Biochemist: The site is a helical surface where acidic side chains lie among exposed aromatic ones. How can a binder cover the rings without burying charges unpaired?

The target is a nucleotide pyrophosphohydrolase from Candidatus Thermoplasmatota: MRISEAQRLIREMYFQRDRARGLLGTYLWFIEEVGELAEAMREGEGMEEEFADVLAWLLSLANLVGVDVEGAFLSKYYDKAPGRS

The starting nanobody, numbered sequentially rather than by an antibody scheme: QVQLVESGGGLVQPGGSLRLSCAASGFTISKYVMAWFRQAPGKEREGVSWLGGRVGVTTYVDSVKDRFTISRHNANNTVYLQMNMLKPEDTAIYYCAATTGSFPGDEEEFYSYWGQGTQVTVSS

Co-folded model of the target and the binder:
């Protein structure tokens, strides 16, 4: 699955709820999820689920502000990636 | 065994205040998203307020914003809902609920644990 496809999936699932919550509220819950990932890493358990949740919240934020995450990532990092051939 | 027990409900006049408590046993509340739901007579149950487990981010529905405050006391494993400036439309059974992982909002099927509820009645 491409990042753009995942971002579209998250938009389909959550965009209306995220707009109702607003940008600030969505950002705050993203920060909460980052805290939950940090705890999972400290405990050595549940990291896969928390990584997925953090990614999902990041994509929700990008959808609210109209950023194409895959395009932005490629624009910033593609020419610098070591395995780029 | 997991249990959530609500208390603090009662009869109050409009403009009054109540503080609800939700005592949790069988799990640590700081590892969960804790929520308050309510069900008014003849209505569907609705989410009211949410508290994140780790950072402690709070969210409120617009109808209670600036009047209700969700909080917790980790040492006694208890979540609170401070309700101020109460209105007749706040009359409902209030439920405490808990879920692991991501914030599901008002999607009841994603909450693993529920209390039995406490009645709040606001009338003159």
């Amino acid at each position: 699955m491409r990042i753009s496809e995942a971002q579209r999936l998250i938009r389909e699932m959550y965009f209306q709820r995220d707009r109702a919550r607003g940008l600030l509220g969505t950002y705050l819950w993203f920060i909460e999820e980052v805290g939950e990932l940090a705890e999972a890493m400290r405990e050595g358990e549940g990291m896969e689920e928390e990584f997925a949740d953090v990614l999902a919240w990041l994509l929700s934020l990008a959808n609210l502000v109209g950023v194409d995450v895959e395009g932005a990532f490629l624009s910033k990092y593609y020419d610098k990636a070591p395995g780029r051939s | 065994q997991v249990q959530l027990v609500e208390s603090g409900g009662g009869l109050v006049q409009p403009g009054g205040s109540l503080r609800l408590s939700c005592a949790a046993s069988g799990f640590t509340i700081s590892k969960y998203v804790m929520a308050w739901f309510r069900q008014a007579p003849g209505k569907e149950r609705e989410g009211v307020s949410w508290l994140g487990g780790r950072v402690g981010v709070t969210t409120y529905v617009d109808s209670v914003k600036d009047r209700f405050t969700i909080s917790r006391h980790n040492a006694n494993n208890t979540v609170y809902l401070q309700m101020n400036m109460l209105k007749p439309e706040d009359t409902a059974i209030y439920y405490c609920a808990a879920t692991t992982g991501s914030f599901p909002g008002d999607e009841e099927e994603f909450y693993s644990y529920w209390g039995q509820g406490t009645q709040v009645t606001v009338s003159s």

Structural biologist: All structures and outcomes here are computed, and none is confirmed by experiment. The starting nanobody has no reliable pose on the target.

Biochemist: What does Val55Ala do in the nanobody's CDR2?

Structural biologist: It is predicted to bind more weakly. Neither version docks convincingly, so contacts cannot say why.

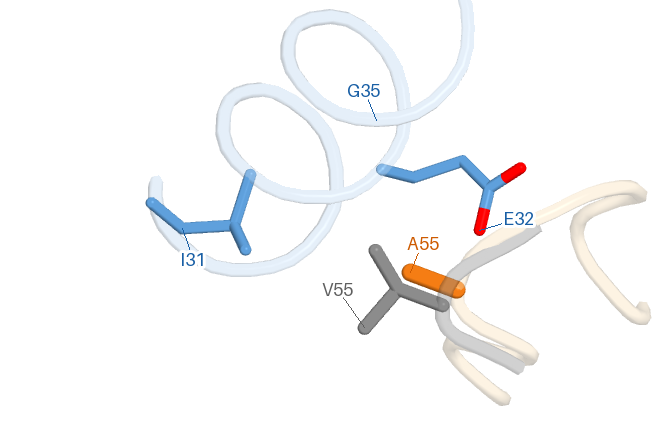
Val55Ala near target Ile31, Glu32 and Gly35, with the old side chain gray, the new one orange and target residues blue. In every panel, a dashed line is a polar contact in that particular model; only those that persist from model to model count as bonds in the text.

Biochemist: And Ser112Asp, in CDR3?

Structural biologist: Predicted binding is about the same. The pose remains uncertain, and we keep the starting sequence.

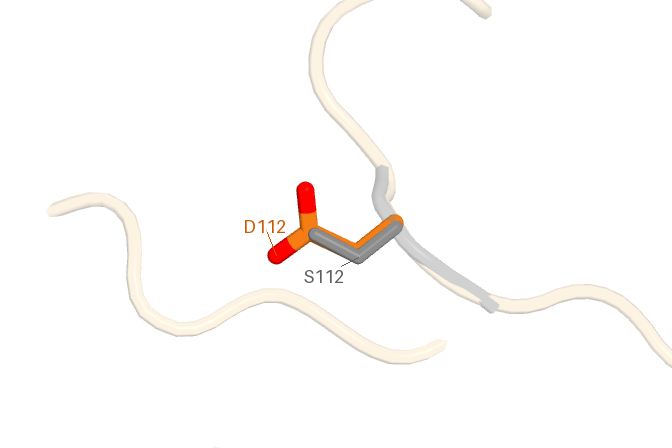
Ser112Asp, with the old binder laid onto the new pose and no target residue close enough to draw.

Biochemist: What about Gly105Tyr, also in CDR3?

Structural biologist: This one is predicted to bind more tightly and becomes the best design so far. A credible pose appears, with Tyr105 against target Trp29, Trp57 and Arg21, and hydrogen-bonded to that arginine. The ring probably covers aromatic surface that glycine cannot.

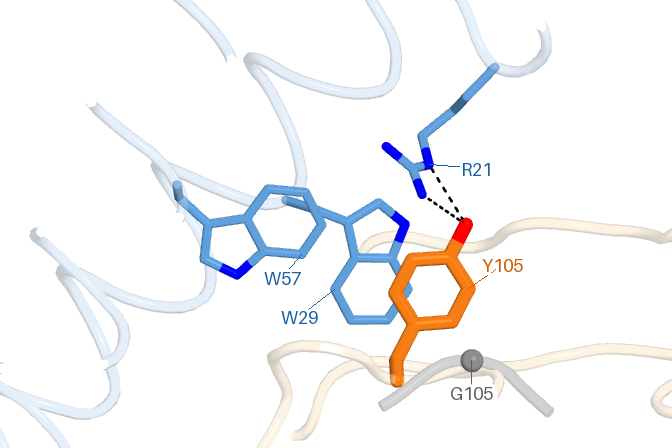
Gly105Tyr with target Arg21, Trp29 and Trp57, the old binder laid onto the new pose.

Biochemist: With that tyrosine in place, how does Arg54Ile fare in CDR2?

Structural biologist: It is predicted to bind more tightly, so it stays. Arg54 lies against target Gly35, Glu36 and Glu39, forming a salt bridge with Glu39. Isoleucine gives up the bridge, keeps the backbone hydrogen bond to Glu32, and rests on Glu32, Gly35 and Glu36. A compact nonpolar group may suit the helix surface that Gly35 leaves open.

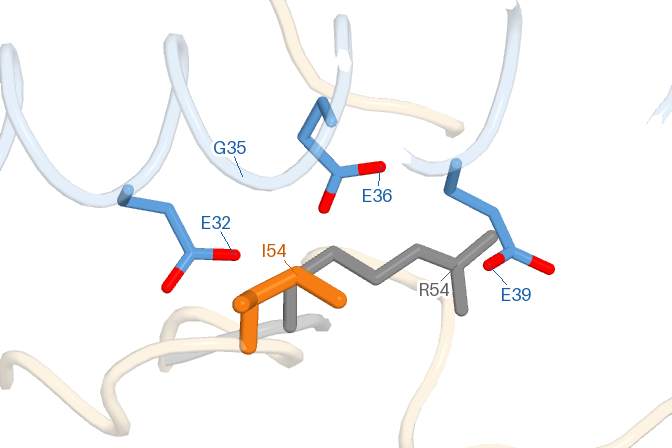
Arg54Ile with target Glu32, Gly35, Glu36 and Glu39.

Biochemist: What happens with Val57Ser, further along CDR2?

Structural biologist: Predicted binding is weaker, and valine stays. Both side chains touch target Leu28, Trp29 and Glu32. Serine adds a hydrogen bond to the Leu28 backbone, but that seems poor payment for valine's nonpolar surface. The binder's Phe103 also loses touch with target Ile10.

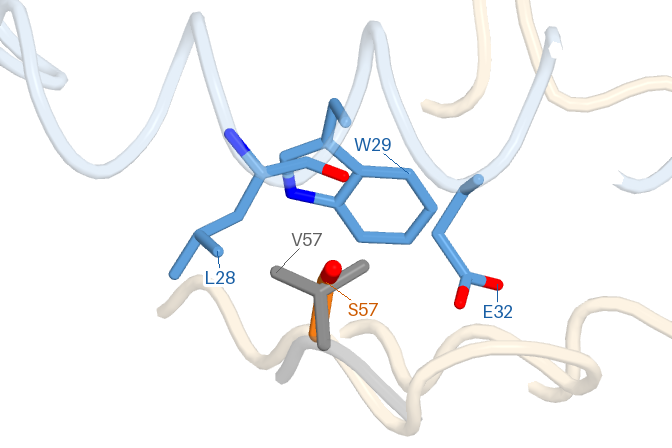
Val57Ser with target Leu28, Trp29 and Glu32.

Biochemist: And Phe103Val, in CDR3?

Structural biologist: It is predicted to bind more weakly and is dropped. Phenylalanine fills a pocket lined by target Ile10, Tyr14, Asp53, Ala56, Trp57 and Ser60. Valine touches only Glu33, Asp53 and Trp57, so it probably lacks the reach.

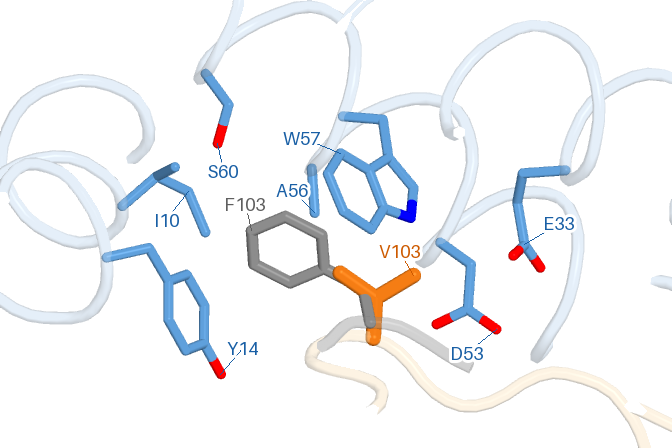
Phe103Val with target Ile10, Tyr14, Glu33, Asp53, Ala56, Trp57 and Ser60.

Biochemist: Suppose a step combines Ile54Thr, Val57Phe and Ser102Asn?

Structural biologist: That design is predicted to bind far more weakly and is discarded. No reliable pose survives. The mutations alter the nonpolar CDR2 contacts and a CDR3 serine whose backbone hydrogen-bonds to target Glu33. Phenylalanine might crowd target Leu28 and Trp29, but we cannot apportion the blame.

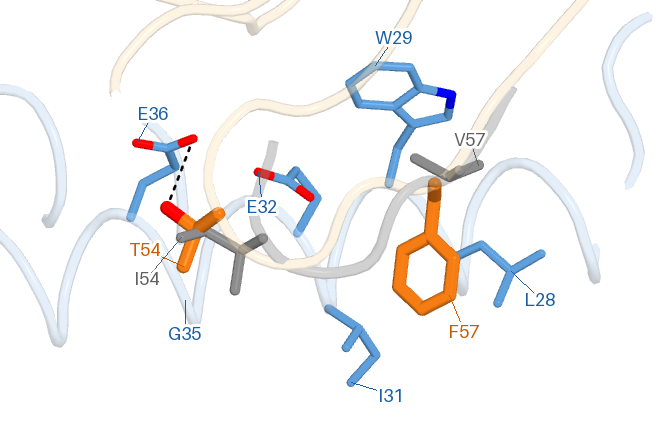
Ile54Thr and Val57Phe with target Leu28, Trp29, Ile31, Glu32, Gly35 and Glu36.

Biochemist: What about Gly52Ser with Gly53Arg, in CDR2?

Structural biologist: Together they are predicted to bind more tightly, and both carry forward. Gly52 only grazes target Trp29 and Glu32, whereas serine rests on both and hydrogen-bonds to Glu32. Arg53 keeps the backbone bond to Glu32 and adds salt bridges with Glu36 and Glu39, while the binder's Lys31 loses its bridges to Glu39 and Glu43. Both new side chains suit an acidic helix, and either could account for the gain.

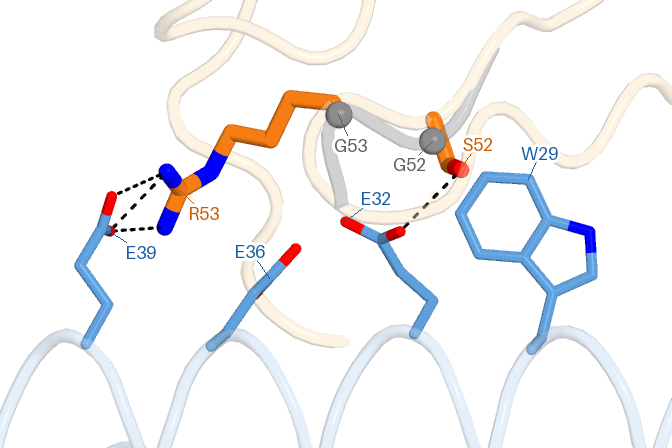
Gly52Ser and Gly53Arg with target Trp29, Glu32, Glu36 and Glu39.

Biochemist: How do Val55Ile, Pro104Gly and Ser112Asp behave together?

Structural biologist: Tighter binding is predicted, making this the best design so far. Ile55 keeps valine's contacts with target Glu32 and also reaches Ile31. Gly104 gives up proline's contact with Tyr14, while the neighbouring Phe103 gains a backbone hydrogen bond to target Glu33, perhaps because the loop is freer. Position 112 makes no lasting contact either way. No single mutation can take the credit.

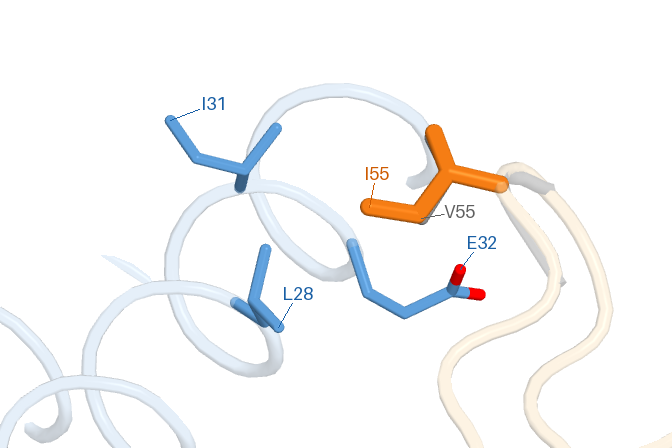
Val55Ile with target Leu28, Ile31 and Glu32.

Biochemist: And Ser52Gly paired with Val57Ser?

Structural biologist: The pair is predicted to bind more weakly, so neither stays. Position 52 loses its hydrogen bond to target Glu32 and most of its contact with Trp29. Ser57 hydrogen-bonds to Glu32 and the Leu28 backbone, and more such bonds form elsewhere, but they apparently do not make up for the lost packing.

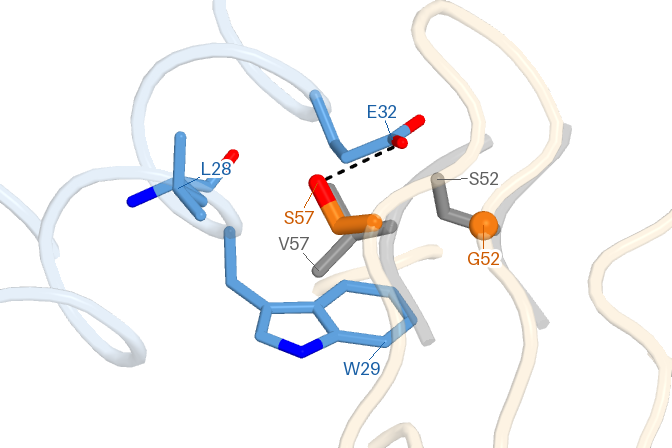
Ser52Gly and Val57Ser with target Leu28, Trp29 and Glu32.

Biochemist: What does Gly101Arg do in CDR3?

Structural biologist: It is predicted to bind more tightly and is kept. Neither residue touches the target consistently, so the contacts offer no explanation. Long-range attraction to the acidic surface or a stiffer loop would be only guesses.

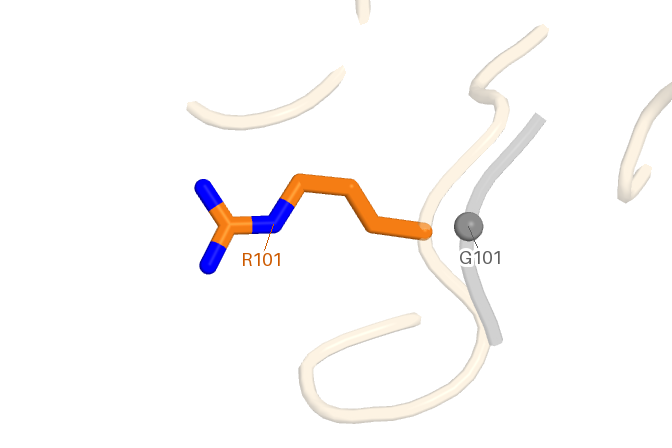
Gly101Arg, with no target residue close enough to draw.

Biochemist: And Val33Ala, in CDR1?

Structural biologist: Predicted binding weakens, so valine remains. It rests against target Trp29, which alanine seems too short to reach. The binder's Lys31 also loses its salt bridge to target Glu39, which had re-formed in the best design so far.

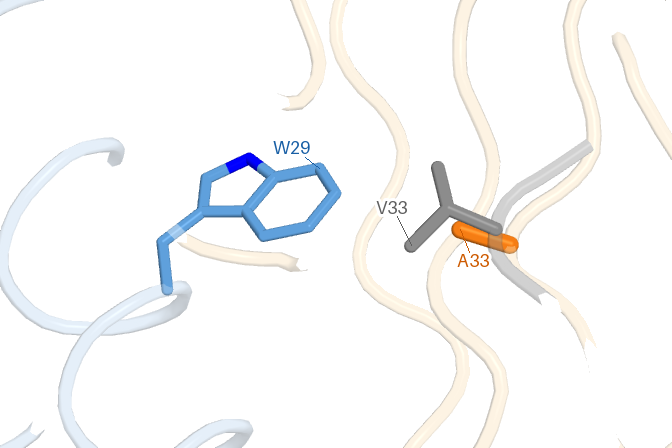
Val33Ala with target Trp29.

Biochemist: What about Tyr105His with Asp106Glu, in CDR3?

Structural biologist: Predicted binding is essentially unchanged, and neither is adopted. Histidine still lies against target Trp29 and Trp57 but lets go of Arg21. Glu106 pairs only with Arg21, where aspartate also pairs with Arg17. New packing by the binder's Trp50 and Thr59 may compensate, and a ring against the tryptophans may matter more than tyrosine's hydrogen bond.

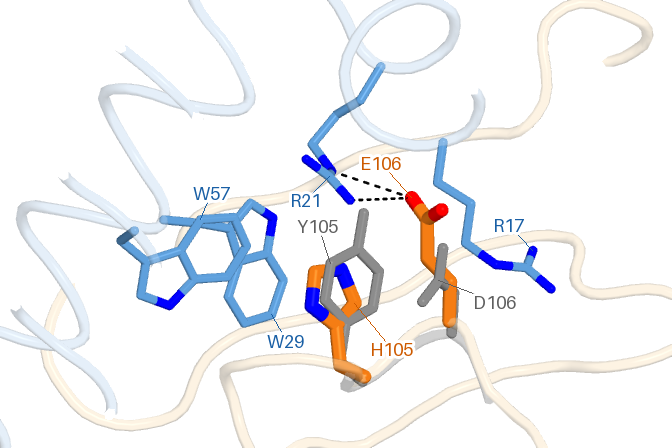
Tyr105His and Asp106Glu with target Arg17, Arg21, Trp29 and Trp57.

Biochemist: How does Phe103Met compare?

Structural biologist: It is predicted to bind about as tightly, and phenylalanine stays. Methionine misses target Ile10 but retains Tyr14, Asp53, Ala56, Trp57 and the backbone bond to Glu33. Set beside the valine result, this suggests that the pocket needs nonpolar reach more than aromaticity.

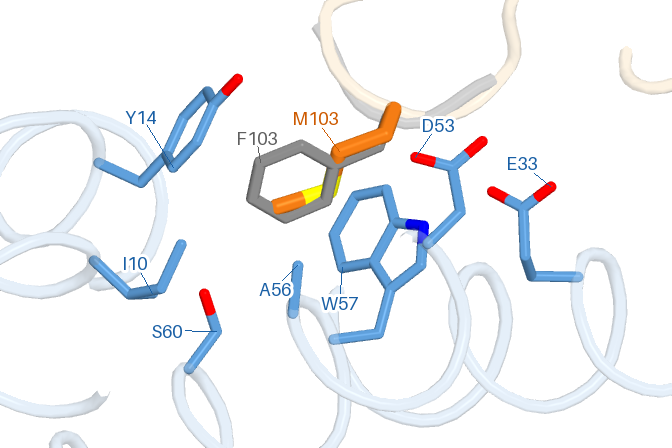
Phe103Met with target Ile10, Tyr14, Glu33, Asp53, Ala56, Trp57 and Ser60.

Biochemist: What of a step with Ser52His, Tyr105Val and Glu107Gln?

Structural biologist: Far weaker binding is predicted, and all are dropped. The nanobody no longer docks reliably. Histidine may be too large for serine's place beside target Trp29 and Glu32, and valine removes the ring from the tryptophans. Glutamine lacks the charge of Glu107, which pairs with target Arg17 and hydrogen-bonds to Tyr14. Any of these could contribute.

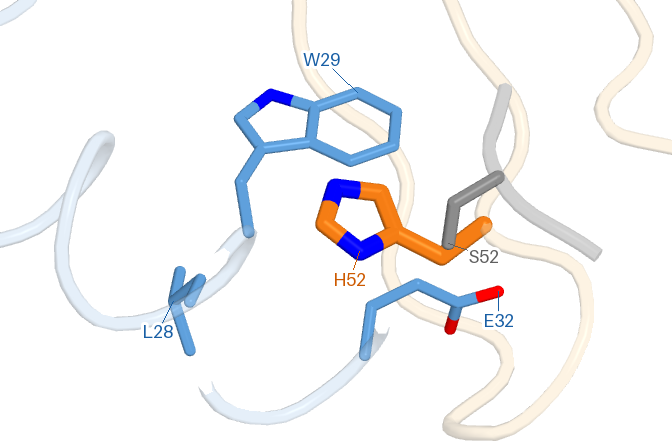
Ser52His with target Leu28, Trp29 and Glu32.

Biochemist: And Lys31Ile in CDR1 with Trp50Val in CDR2?

Structural biologist: This design is predicted to bind far more weakly and is set aside. Isoleucine loses lysine's salt bridge to target Glu39. Val50 packs against Trp29, which the binder's tryptophan only brushes, but Val33 loses that contact and Asp106 loses its bridge to target Arg21. Trp50 may support the surrounding loops, though the two mutations cannot be separated.

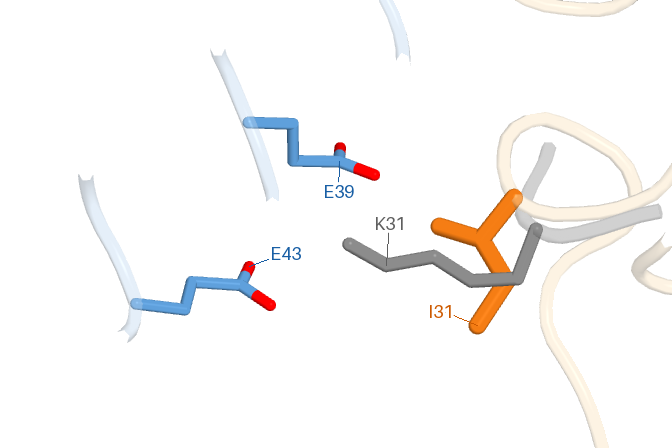
Lys31Ile with target Glu39 and Glu43.

Biochemist: Which design comes out best overall?

Structural biologist: The one carrying Gly52Ser, Gly53Arg, Arg54Ile, Val55Ile, Gly101Arg, Pro104Gly, Gly105Tyr and Ser112Asp. It has a confident modelled interface and is predicted to bind far more tightly than the start.

Its sequence is: QVQLVESGGGLVQPGGSLRLSCAASGFTISKYVMAWFRQAPGKEREGVSWLSRIIGVTTYVDSVKDRFTISRHNANNTVYLQMNMLKPEDTAIYYCAATTRSFGYDEEEFYDYWGQGTQVTVSS

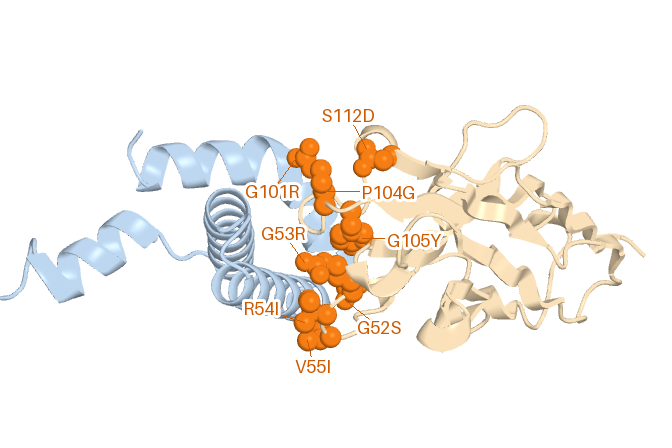
The final complex, with the target pale blue, the binder pale orange and side chains that differ from the start as orange spheres.

Biochemist: So what does this target want from a binder?

Structural biologist: The predictions favor nonpolar cover flanked by complementary charges. In CDR3, they favor a long hydrophobic side chain at 103, phenylalanine or methionine, and a ring at 105 against target Trp29 and Trp57. Valines at binder positions 33 and 57 also cover Trp29, while isoleucines at 54 and 55 and a small polar serine at 52 fit around target Glu32.

At the edges, the favored design sets Lys31 and Arg53 against the target's Glu36 and Glu39 patch, and Asp106 and Glu107 against its Arg17 and Arg21 patch, though these charges are never varied alone. Arginine at 101 is favored for reasons the contacts leave open. The predictions argue against shortening the side chains at binder positions 33 and 103, replacing Lys31 and Trp50 together, or trading Val57's nonpolar packing for extra hydrogen bonds.